# Antibody substitutions against a HicA family toxin

The target is a type II toxin-antitoxin system HicA family toxin from a Phycisphaerales bacterium.

Target sequence: MPLPKGLRPRQVVRALQRAGWTVARQAGGHLILSKPGRRPIPVPQHKTIKTGLLRRIIVEAGLTVDEFNDLR

Starting antibody Fv, numbered sequentially along each chain: VH: QVQLVQSGAEVKKPGSSVKVSCKASGYDFISGSLNWVRQAPGQGLEWMGRIKPKKGTTDYNGKFKGRVTITADKSTSTAYMELSSLRSEDTAVYYCARQQSILNIIMYWGQGTLVTVSS VL: DIVMTQTPLSLPVTPGEPASISCRSSKSLVDSDEDDELYWYLQKPGQSPQLLIYQLSYRLSGVPDRFSGSGSGTDFTLKISRVEAEDVGVYYCAQNLYYRETFGGGTKVEIK

Predicted complex (target, then binder):
């Protein structure tokens, strides 16, 4: 499955929550999600998520693109 | 790190006005919303209104519309709530609270400002 | 406006025992993304409210797993599986649909 384009931050957060991540705090222009045993993932609070950033988020979440697409 | 620091307690007479400040730090002030919620002694939480600081757009609880004015100063990252024509029933703790733009959650609250209205 | 009705108003508990708080909304809290926009706050004595649970069932990081939220549509429950002394305070449910937040009347949890 191709990497999706034009996702809003809320859509990315929803997929991460379905993968067991939860909101931890806010820092600057980002919402910080956490999951035990993993580094926190910052998601920007505005605009669409560019594909380069989305790819990094998916990798940091420990997901494949297909797994991410199934969760969104 | 996100902090909302409110102005100090006030004692006011009926018929006067009060203006409470809320200085924000640790986040991008113009993103999302800042809400005002009050709590009378021994009572529950009551939403008063909100402002989106980017454009100054406001929305008010109809119970307070006409008496409440919410403003923001982007240069100082400070929001204000002014309540006019005070009555004894307006005695309450007034909170500001930060609403996130992504999930619309409210997770950061000011320390509260006690406003006492008495003759 | 969406009316939030909370029961009970007062809930004395013995430490170590479970507690359950009910909340009902006058309208469905399900948004266009199929999320329930139901929130639970705890206000400890002398403190500002603190968020415990967002969007029905997600615990904010740092909230103990003895807290759980459940329900759907218009009927919601907050459970504390084993009440501790630090859990004392007033619990509020709230809805955040369309940015106009309304709160339940509160449930005072106290040690008997």
């Amino acid at each position: 499955m191709p990497l999706p384009k034009g996702l809003r931050p809320r859509q990315v957060v929803r997929a991460l929550q379905r993968a067991g991540w939860t909101v931890a705090r806010q820092a600057g222009g980002h919402l910080i999600l956490s999951k035990p045993g993993r580094r926190p993932i910052p998601v920007p609070q505005h605009k669409t998520i560019k594909t380069g950033l989305l790819r990094r988020i998916i990798v940091e979440a420990g997901l494949t693109v297909d797994e991410f697409n199934d969760l969104r | 790190q996100v902090q909302l620091v409110q102005s100090g307690a006030e004692v006011k007479k009926p018929g006067s006005s009060v203006k409470v400040s809320c200085k924000a730090s640790g986040y991008d002030f113009i993103s999302g919303s800042l809400n005002w919620v009050r709590q009378a002694p021994g009572q529950g939480l009551e939403w008063m209104g909100r402002i989106k600081p980017k454009k100054g757009t406001t929305d008010y609880n109809g119970k307070f519309k006409g008496r409440v004015t919410i403003t923001a100063d982007k240069s100082t990252s400070t929001a204000y709530m002014e309540l006019s024509s005070l009555r004894s029933e307006d005695t309450a703790v007034y909170y500001c609270a930060r609403q996130q733009s992504i999930l619309n959650i409210i997770m950061y609250w000011g320390q509260g400002t006690l406003v006492t209205v008495s003759s | 406006d969406i009316v939030m009705t909370q029961t009970p108003l007062s809930l004395p508990v013995t430490p170590g025992e479970p507690a359950s708080i009910s909340c009902r909304s006058s309208k469905s809290l399900v948004d266009s993304d199929e999320d329930d926009e139901l929130y639970w706050y705890l206000q400890k004595p002398g403190q500002s409210p603190q968020l415990l649970i967002y969007q029905l069932s997600y615990r904010l990081s740092g909230v103990p797993d003895r807290f759980s939220g459940s329900g759907s549509g218009t009927d919601f429950t907050l459970k504390i599986s084993r009440v501790e002394a630090e859990d004392v305070g007033v619990y509020y449910c709230a809805q955040n649909l369309y940015y106009r937040e309304t709160f339940g009347g509160g449930t005072k949890v106290e040690i008997k």

Every structure and every effect on binding described here is a computed prediction, not a measurement.

## 1. Heavy L103->F/light Y54->F

In the starting design, our first parent, heavy L103 in CDR-H3 rests against target V13 and L31. Light Y54, a framework residue, packs against and hydrogen-bonds to target Q17 and V23, the latter through its backbone.

The candidate is predicted to be strongly affinity-lowering. No reliable binding pose emerges. The larger ring at heavy 103 may crowd the site, or the lost tyrosine hydroxyl may matter; this pair cannot separate the two.

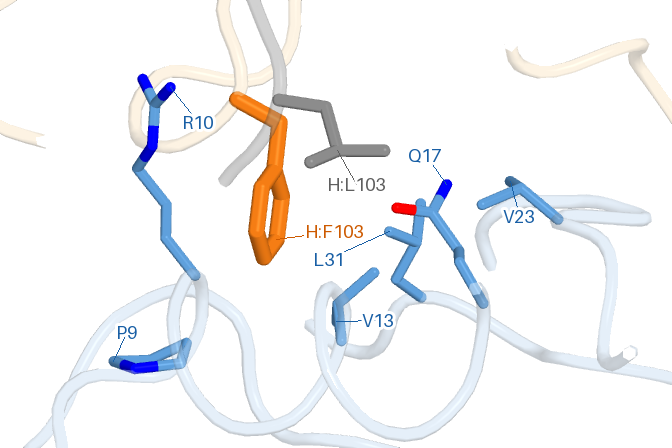
Heavy L103->F near target V13 and L31, with the old side chain gray, the new one orange and target residues blue. Throughout, dashed lines are the polar contacts of just the one model drawn; only those that persist from model to model count as bonds in the text.

## 2. Heavy Y27->F/light S61->D

Heavy Y27 only grazes target G28. Light S61, in CDR-L2, lies along a target strand, hydrogen-bonding to T22, S34 and the V23 backbone and touching A24.

With these substitutions, the complex is predicted to form much less readily. Heavy F27 remains peripheral, while light D61 keeps the backbone pairing and the S34 bond but loses target T22. A charge may suit this snug site poorly, though neither change is tested alone.

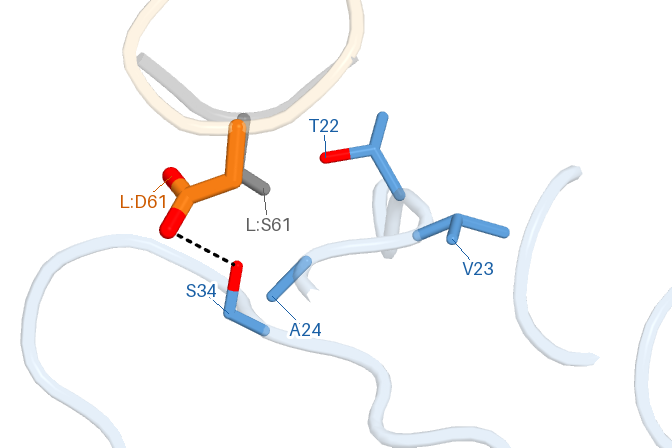
Light S61->D beside target T22, V23, A24 and S34.

## 3. Heavy S31->D/light R59->S

Heavy S31 in CDR-H1 brushes target Q45, and light R59 in CDR-L2 brushes target T22.

Applied to the parent, the pair is predicted to be about binding-neutral, and it is not kept. Heavy D31 packs against target Q45, while light S59 stays marginal. Light D33 gains a salt bridge to target R8 and light S61 loses its bond to target T22, so gains and losses may cancel.

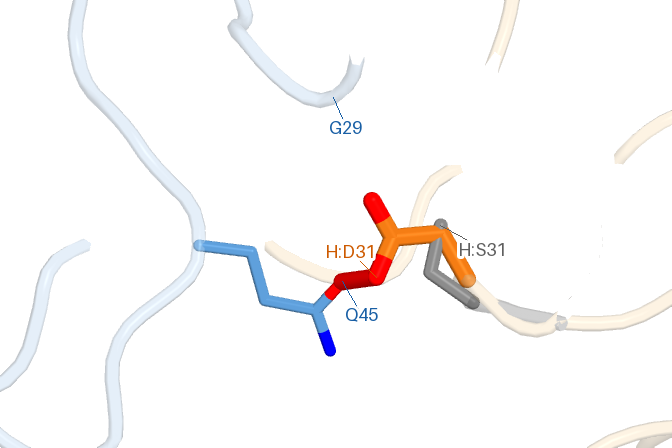
Heavy S31->D near target G29 and Q45.

## 4. Heavy L103->N

This candidate changes only the leucine lying against target V13 and L31.

Incorporating asparagine is expected to reduce affinity sharply. The complex cannot be placed with confidence. Asparagine is close to leucine in size, so the likely problem is a polar amide on a hydrophobic patch.

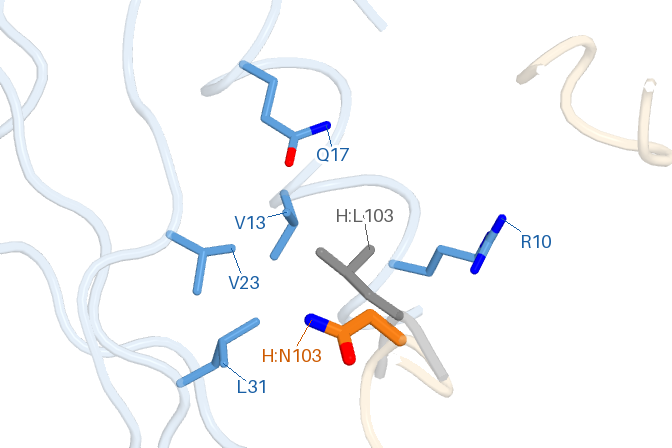
Heavy L103->N, overlaid on the parent's pose, near target V13 and L31.

## 5. Heavy G26->S/light Y54->W/light Q55->Y

Heavy G26 makes a backbone hydrogen bond with target G28. Light Y54 and Q55 both hydrogen-bond to target Q17, and the tyrosine also holds target V23.

Predicted affinity falls steeply. There is no dependable pose to inspect. Larger aromatics may disrupt the bonding around target Q17, but losing glycine's flexibility could also contribute.

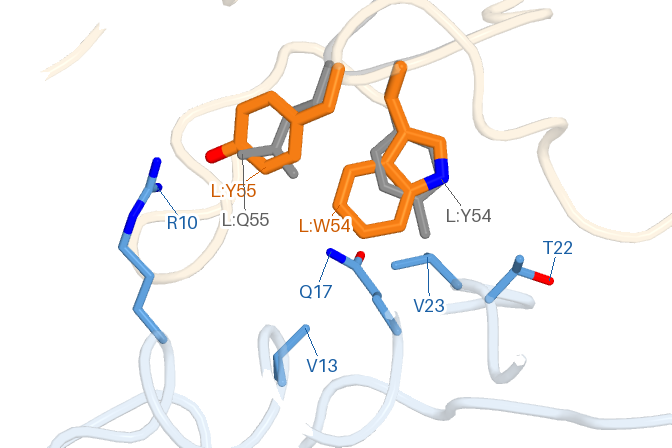
Light Y54->W/Q55->Y, overlaid on the parent's pose, near target Q17 and V23.

## 6. Heavy R98->Q/light D33->E

Heavy R98 in CDR-H3 has only glancing contact with target Q26 and Q45. Light D33 in CDR-L1 forms a salt bridge with target R10 and a backbone hydrogen bond to target R14.

This candidate is predicted to be affinity-enhancing and becomes the parent. Heavy Q98 hydrogen-bonds to target Q26. The longer light E33 bridges to target R8 and R14 while packing against R10. Extra reach and the removal of a positive charge may both suit this arginine-rich target.

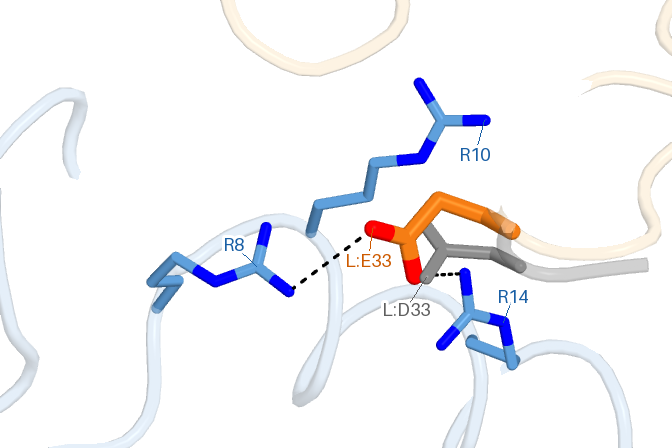
Light D33->E among target R8, R10 and R14.

## 7. Heavy S31->E/Q100->E/S101->P

In the current parent, heavy S31 and S101 hydrogen-bond to target Q45, and heavy Q100 packs against target Q26 and L31.

The modelled complex forms more readily, and all three substitutions carry forward. Heavy E100 keeps the packing and takes over bonding to target Q45. Heavy P101 rests on target Q45 and H46, and heavy E31 also reaches H46, although heavy G26 loses its backbone bond. Proline may stiffen CDR-H3 and the acids may complement the target's charge, but the credit cannot be divided.

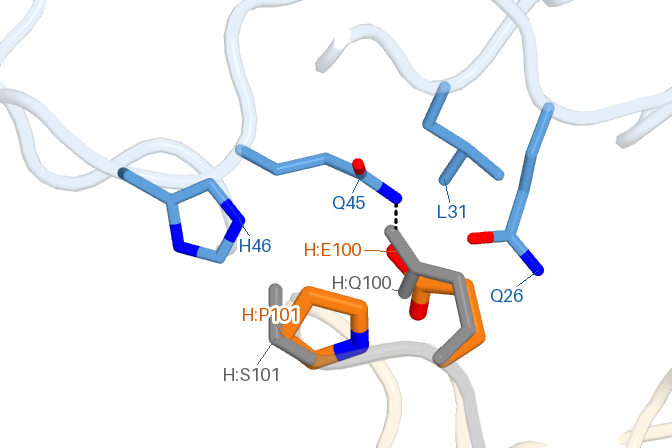
Heavy Q100->E/S101->P with target Q26, L31, Q45 and H46.

## 8. Heavy G26->V/I102->D/L103->W

Heavy G26 now just skims target A27 and G28. Heavy I102 nestles among target P9, R10, V13, L31 and Q45, with a backbone bond to R10, and heavy L103 shares V13 and L31.

Applied to the parent, these changes are predicted to disfavor binding strongly. No convincing pose is found. Putting a charge and a bulky ring into the same hydrophobic patch is a plausible cause, though the valine may add to it.

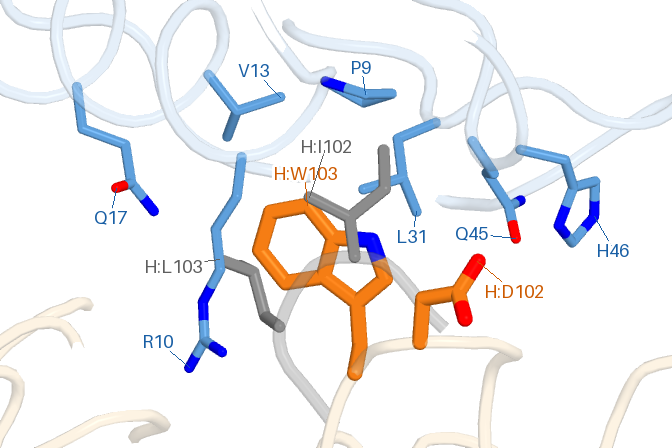
Heavy I102->D/L103->W near target P9, R10, V13 and L31.

## 9. Light E101->Y

Light E101, in CDR-L3, makes no consistent contact with the target.

Incorporating tyrosine is expected to boost affinity, and this candidate becomes the parent. The new residue makes no lasting contact either. Elsewhere, light Y58 gains packing against target T22 and heavy L103 loses target V13. The contacts do not explain the gain, which may be indirect.

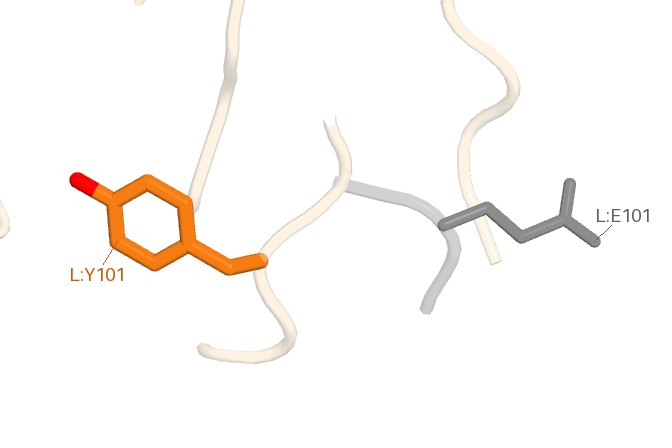
Light E101->Y, with the old binder overlaid on the new pose and no target residue close enough to draw.

## 10. Heavy K55->D/Q98->R

Heavy K55 in CDR-H2 does not steadily touch the target, while heavy Q98 hydrogen-bonds to target Q26.

The affinity prediction drops sharply. Heavy D55 makes no steady contact, and heavy R98 still bonds to target Q26. Light Y58 and R59 lose their hold on target T22, while heavy I102 and L103 regain contacts. These mixed shifts give no clear cause.

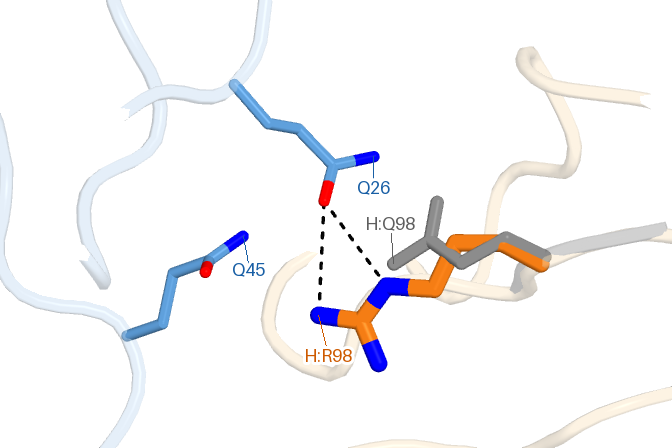
Heavy Q98->R beside target Q26 and Q45.

## 11. Heavy Q98->R

Here the glutamine bonded to target Q26 is the only residue replaced.

The candidate is predicted to be strongly affinity-lowering. Arginine keeps the bond, and light Y58 again loses target T22. This substitution alone could account for the previous result, and it suggests that glutamine contributed in candidate 6. Arginine's bulk or positive charge probably fits poorly here.

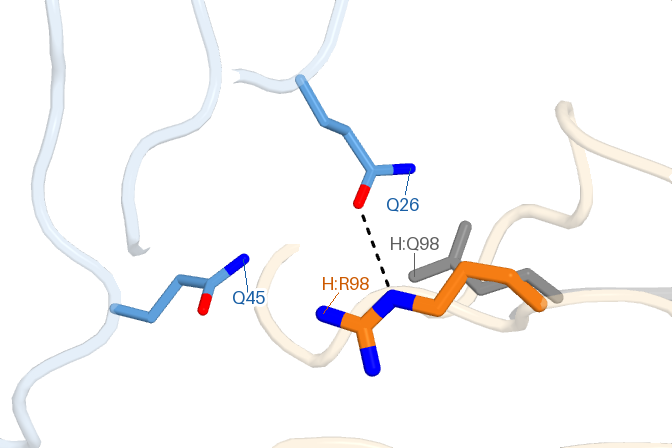
Heavy Q98->R as a single substitution, near target Q26 and Q45.

## 12. Heavy I102->Q

The parent's isoleucine packs against target P9, R10, V13, L31 and Q45.

With glutamine, the complex is predicted to form far less readily. Heavy Q102 adds hydrogen bonds to the backbone of target R10 and Q45 but gives up V13 and L31. The polar bonds apparently cannot repay the lost hydrophobic packing, a reading that also fits the aspartate in candidate 8.

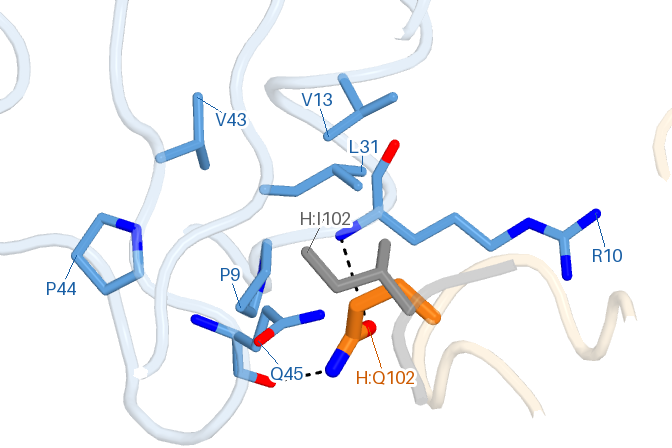
Heavy I102->Q among target P9, R10, V13, L31 and Q45.

## 13. Heavy E31->T/P101->L/Y108->S

Heavy E31 touches target H46, and heavy P101 touches target Q45 and H46. Heavy Y108 lies against target Q26 and hydrogen-bonds to its backbone.

Applied to the parent, this set strongly disfavors binding in the prediction. Heavy T31 and S108 lose steady contact, heavy L101 keeps only target Q45, and heavy E100 loses its bond to that residue. Loosening around both target Q26 and H46 probably explains the drop.

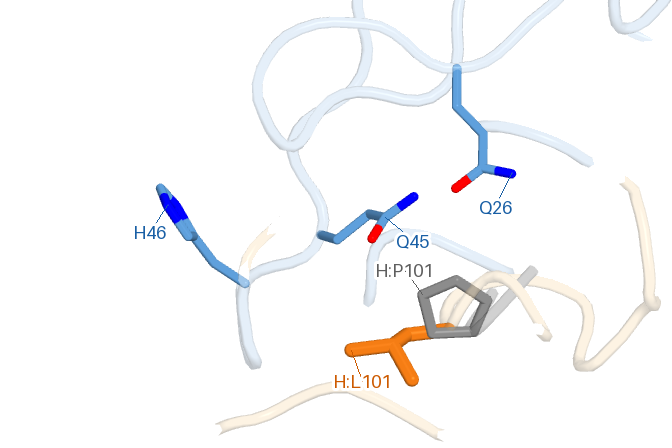
Heavy P101->L near target Q26, Q45 and H46.

## 14. Heavy Q98->R/light E33->D

Both positions return to their starting residues. In the parent, heavy Q98 bonds to target Q26, and light E33 packs against and forms a salt bridge with target R14.

Incorporating the pair is expected to reduce affinity greatly. Heavy R98 retains its bond and light D33 bridges target R10 and R14, but heavy P101 loses target H46 and heavy M107 loses target Q26. Since the arginine alone causes a large predicted drop, this says little about aspartate versus glutamate.

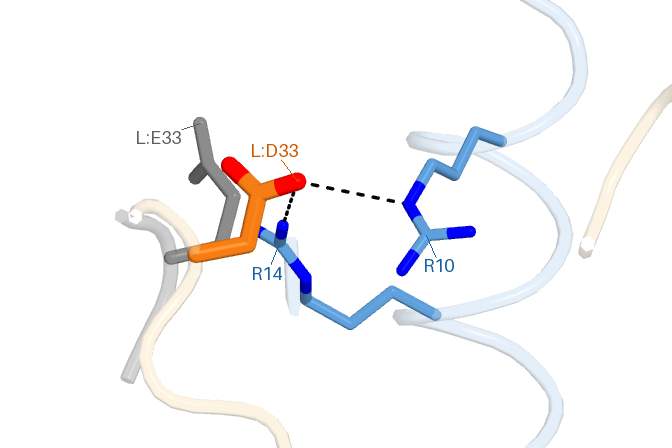
Light E33->D with target R10 and R14.

## 15. Light Y58->T

Light Y58 in CDR-L2 spans target Q17, on a helix, and T22, on a strand.

Predicted affinity goes down markedly. Threonine keeps target T22 but loses Q17. Other contacts reshuffle, with light E33 replacing light D35 in a salt bridge to target R10. The ring's reach across helix and strand is probably what is missed.

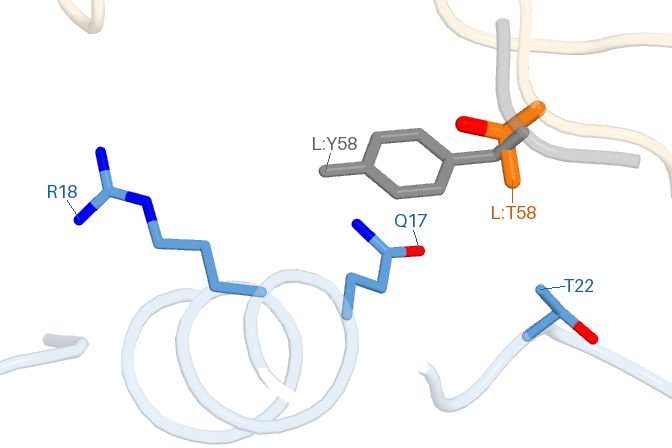
Light Y58->T near target Q17, R18 and T22.

## What the predictions favor

Candidate 9 is the best design, with a confidently modelled interface and far better predicted binding than the start. It carries heavy S31->E/R98->Q/Q100->E/S101->P and light D33->E/E101->Y.

Final sequence: VH: QVQLVQSGAEVKKPGSSVKVSCKASGYDFIEGSLNWVRQAPGQGLEWMGRIKPKKGTTDYNGKFKGRVTITADKSTSTAYMELSSLRSEDTAVYYCAQQEPILNIIMYWGQGTLVTVSS VL: DIVMTQTPLSLPVTPGEPASISCRSSKSLVDSEEDDELYWYLQKPGQSPQLLIYQLSYRLSGVPDRFSGSGSGTDFTLKISRVEAEDVGVYYCAQNLYYRYTFGGGTKVEIK

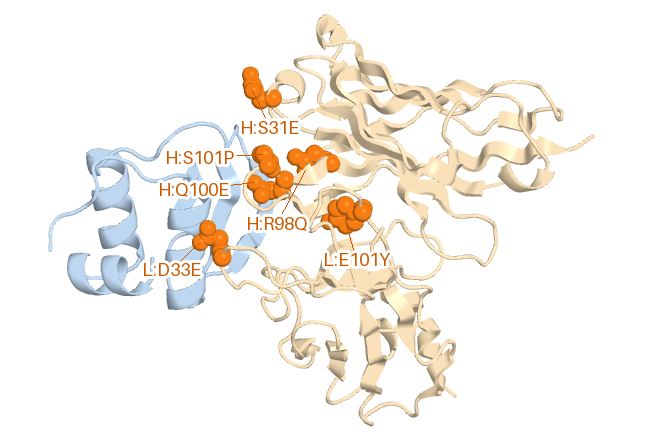
The final complex, with the target pale blue, the binder pale orange and side chains that differ from the start as orange spheres.

The predictions favor aliphatic side chains at heavy 102 and 103, with I102 covering target P9, V13 and L31. Around target Q26, Q45 and H46, they favor heavy Q98, together with a group not tested individually: heavy E31, E100, P101 and Y108.

On the light chain, the favored design sets acidic D31, E33, D35 and E37 against target R10 and R14. It keeps Y54 and Q55 bonded to target Q17, the Y58 ring across Q17 and T22, and a small S61 along the V23 strand. Light Y101 is favored for reasons that remain unclear.

The clearest things to avoid are polar residues at heavy 102 or 103, arginine at heavy 98 and a short side chain at light 58. Aromatics at heavy 103, replacements for light Y54 or Q55, and aspartate at light 61 are also suspect, although they were tried only alongside other substitutions.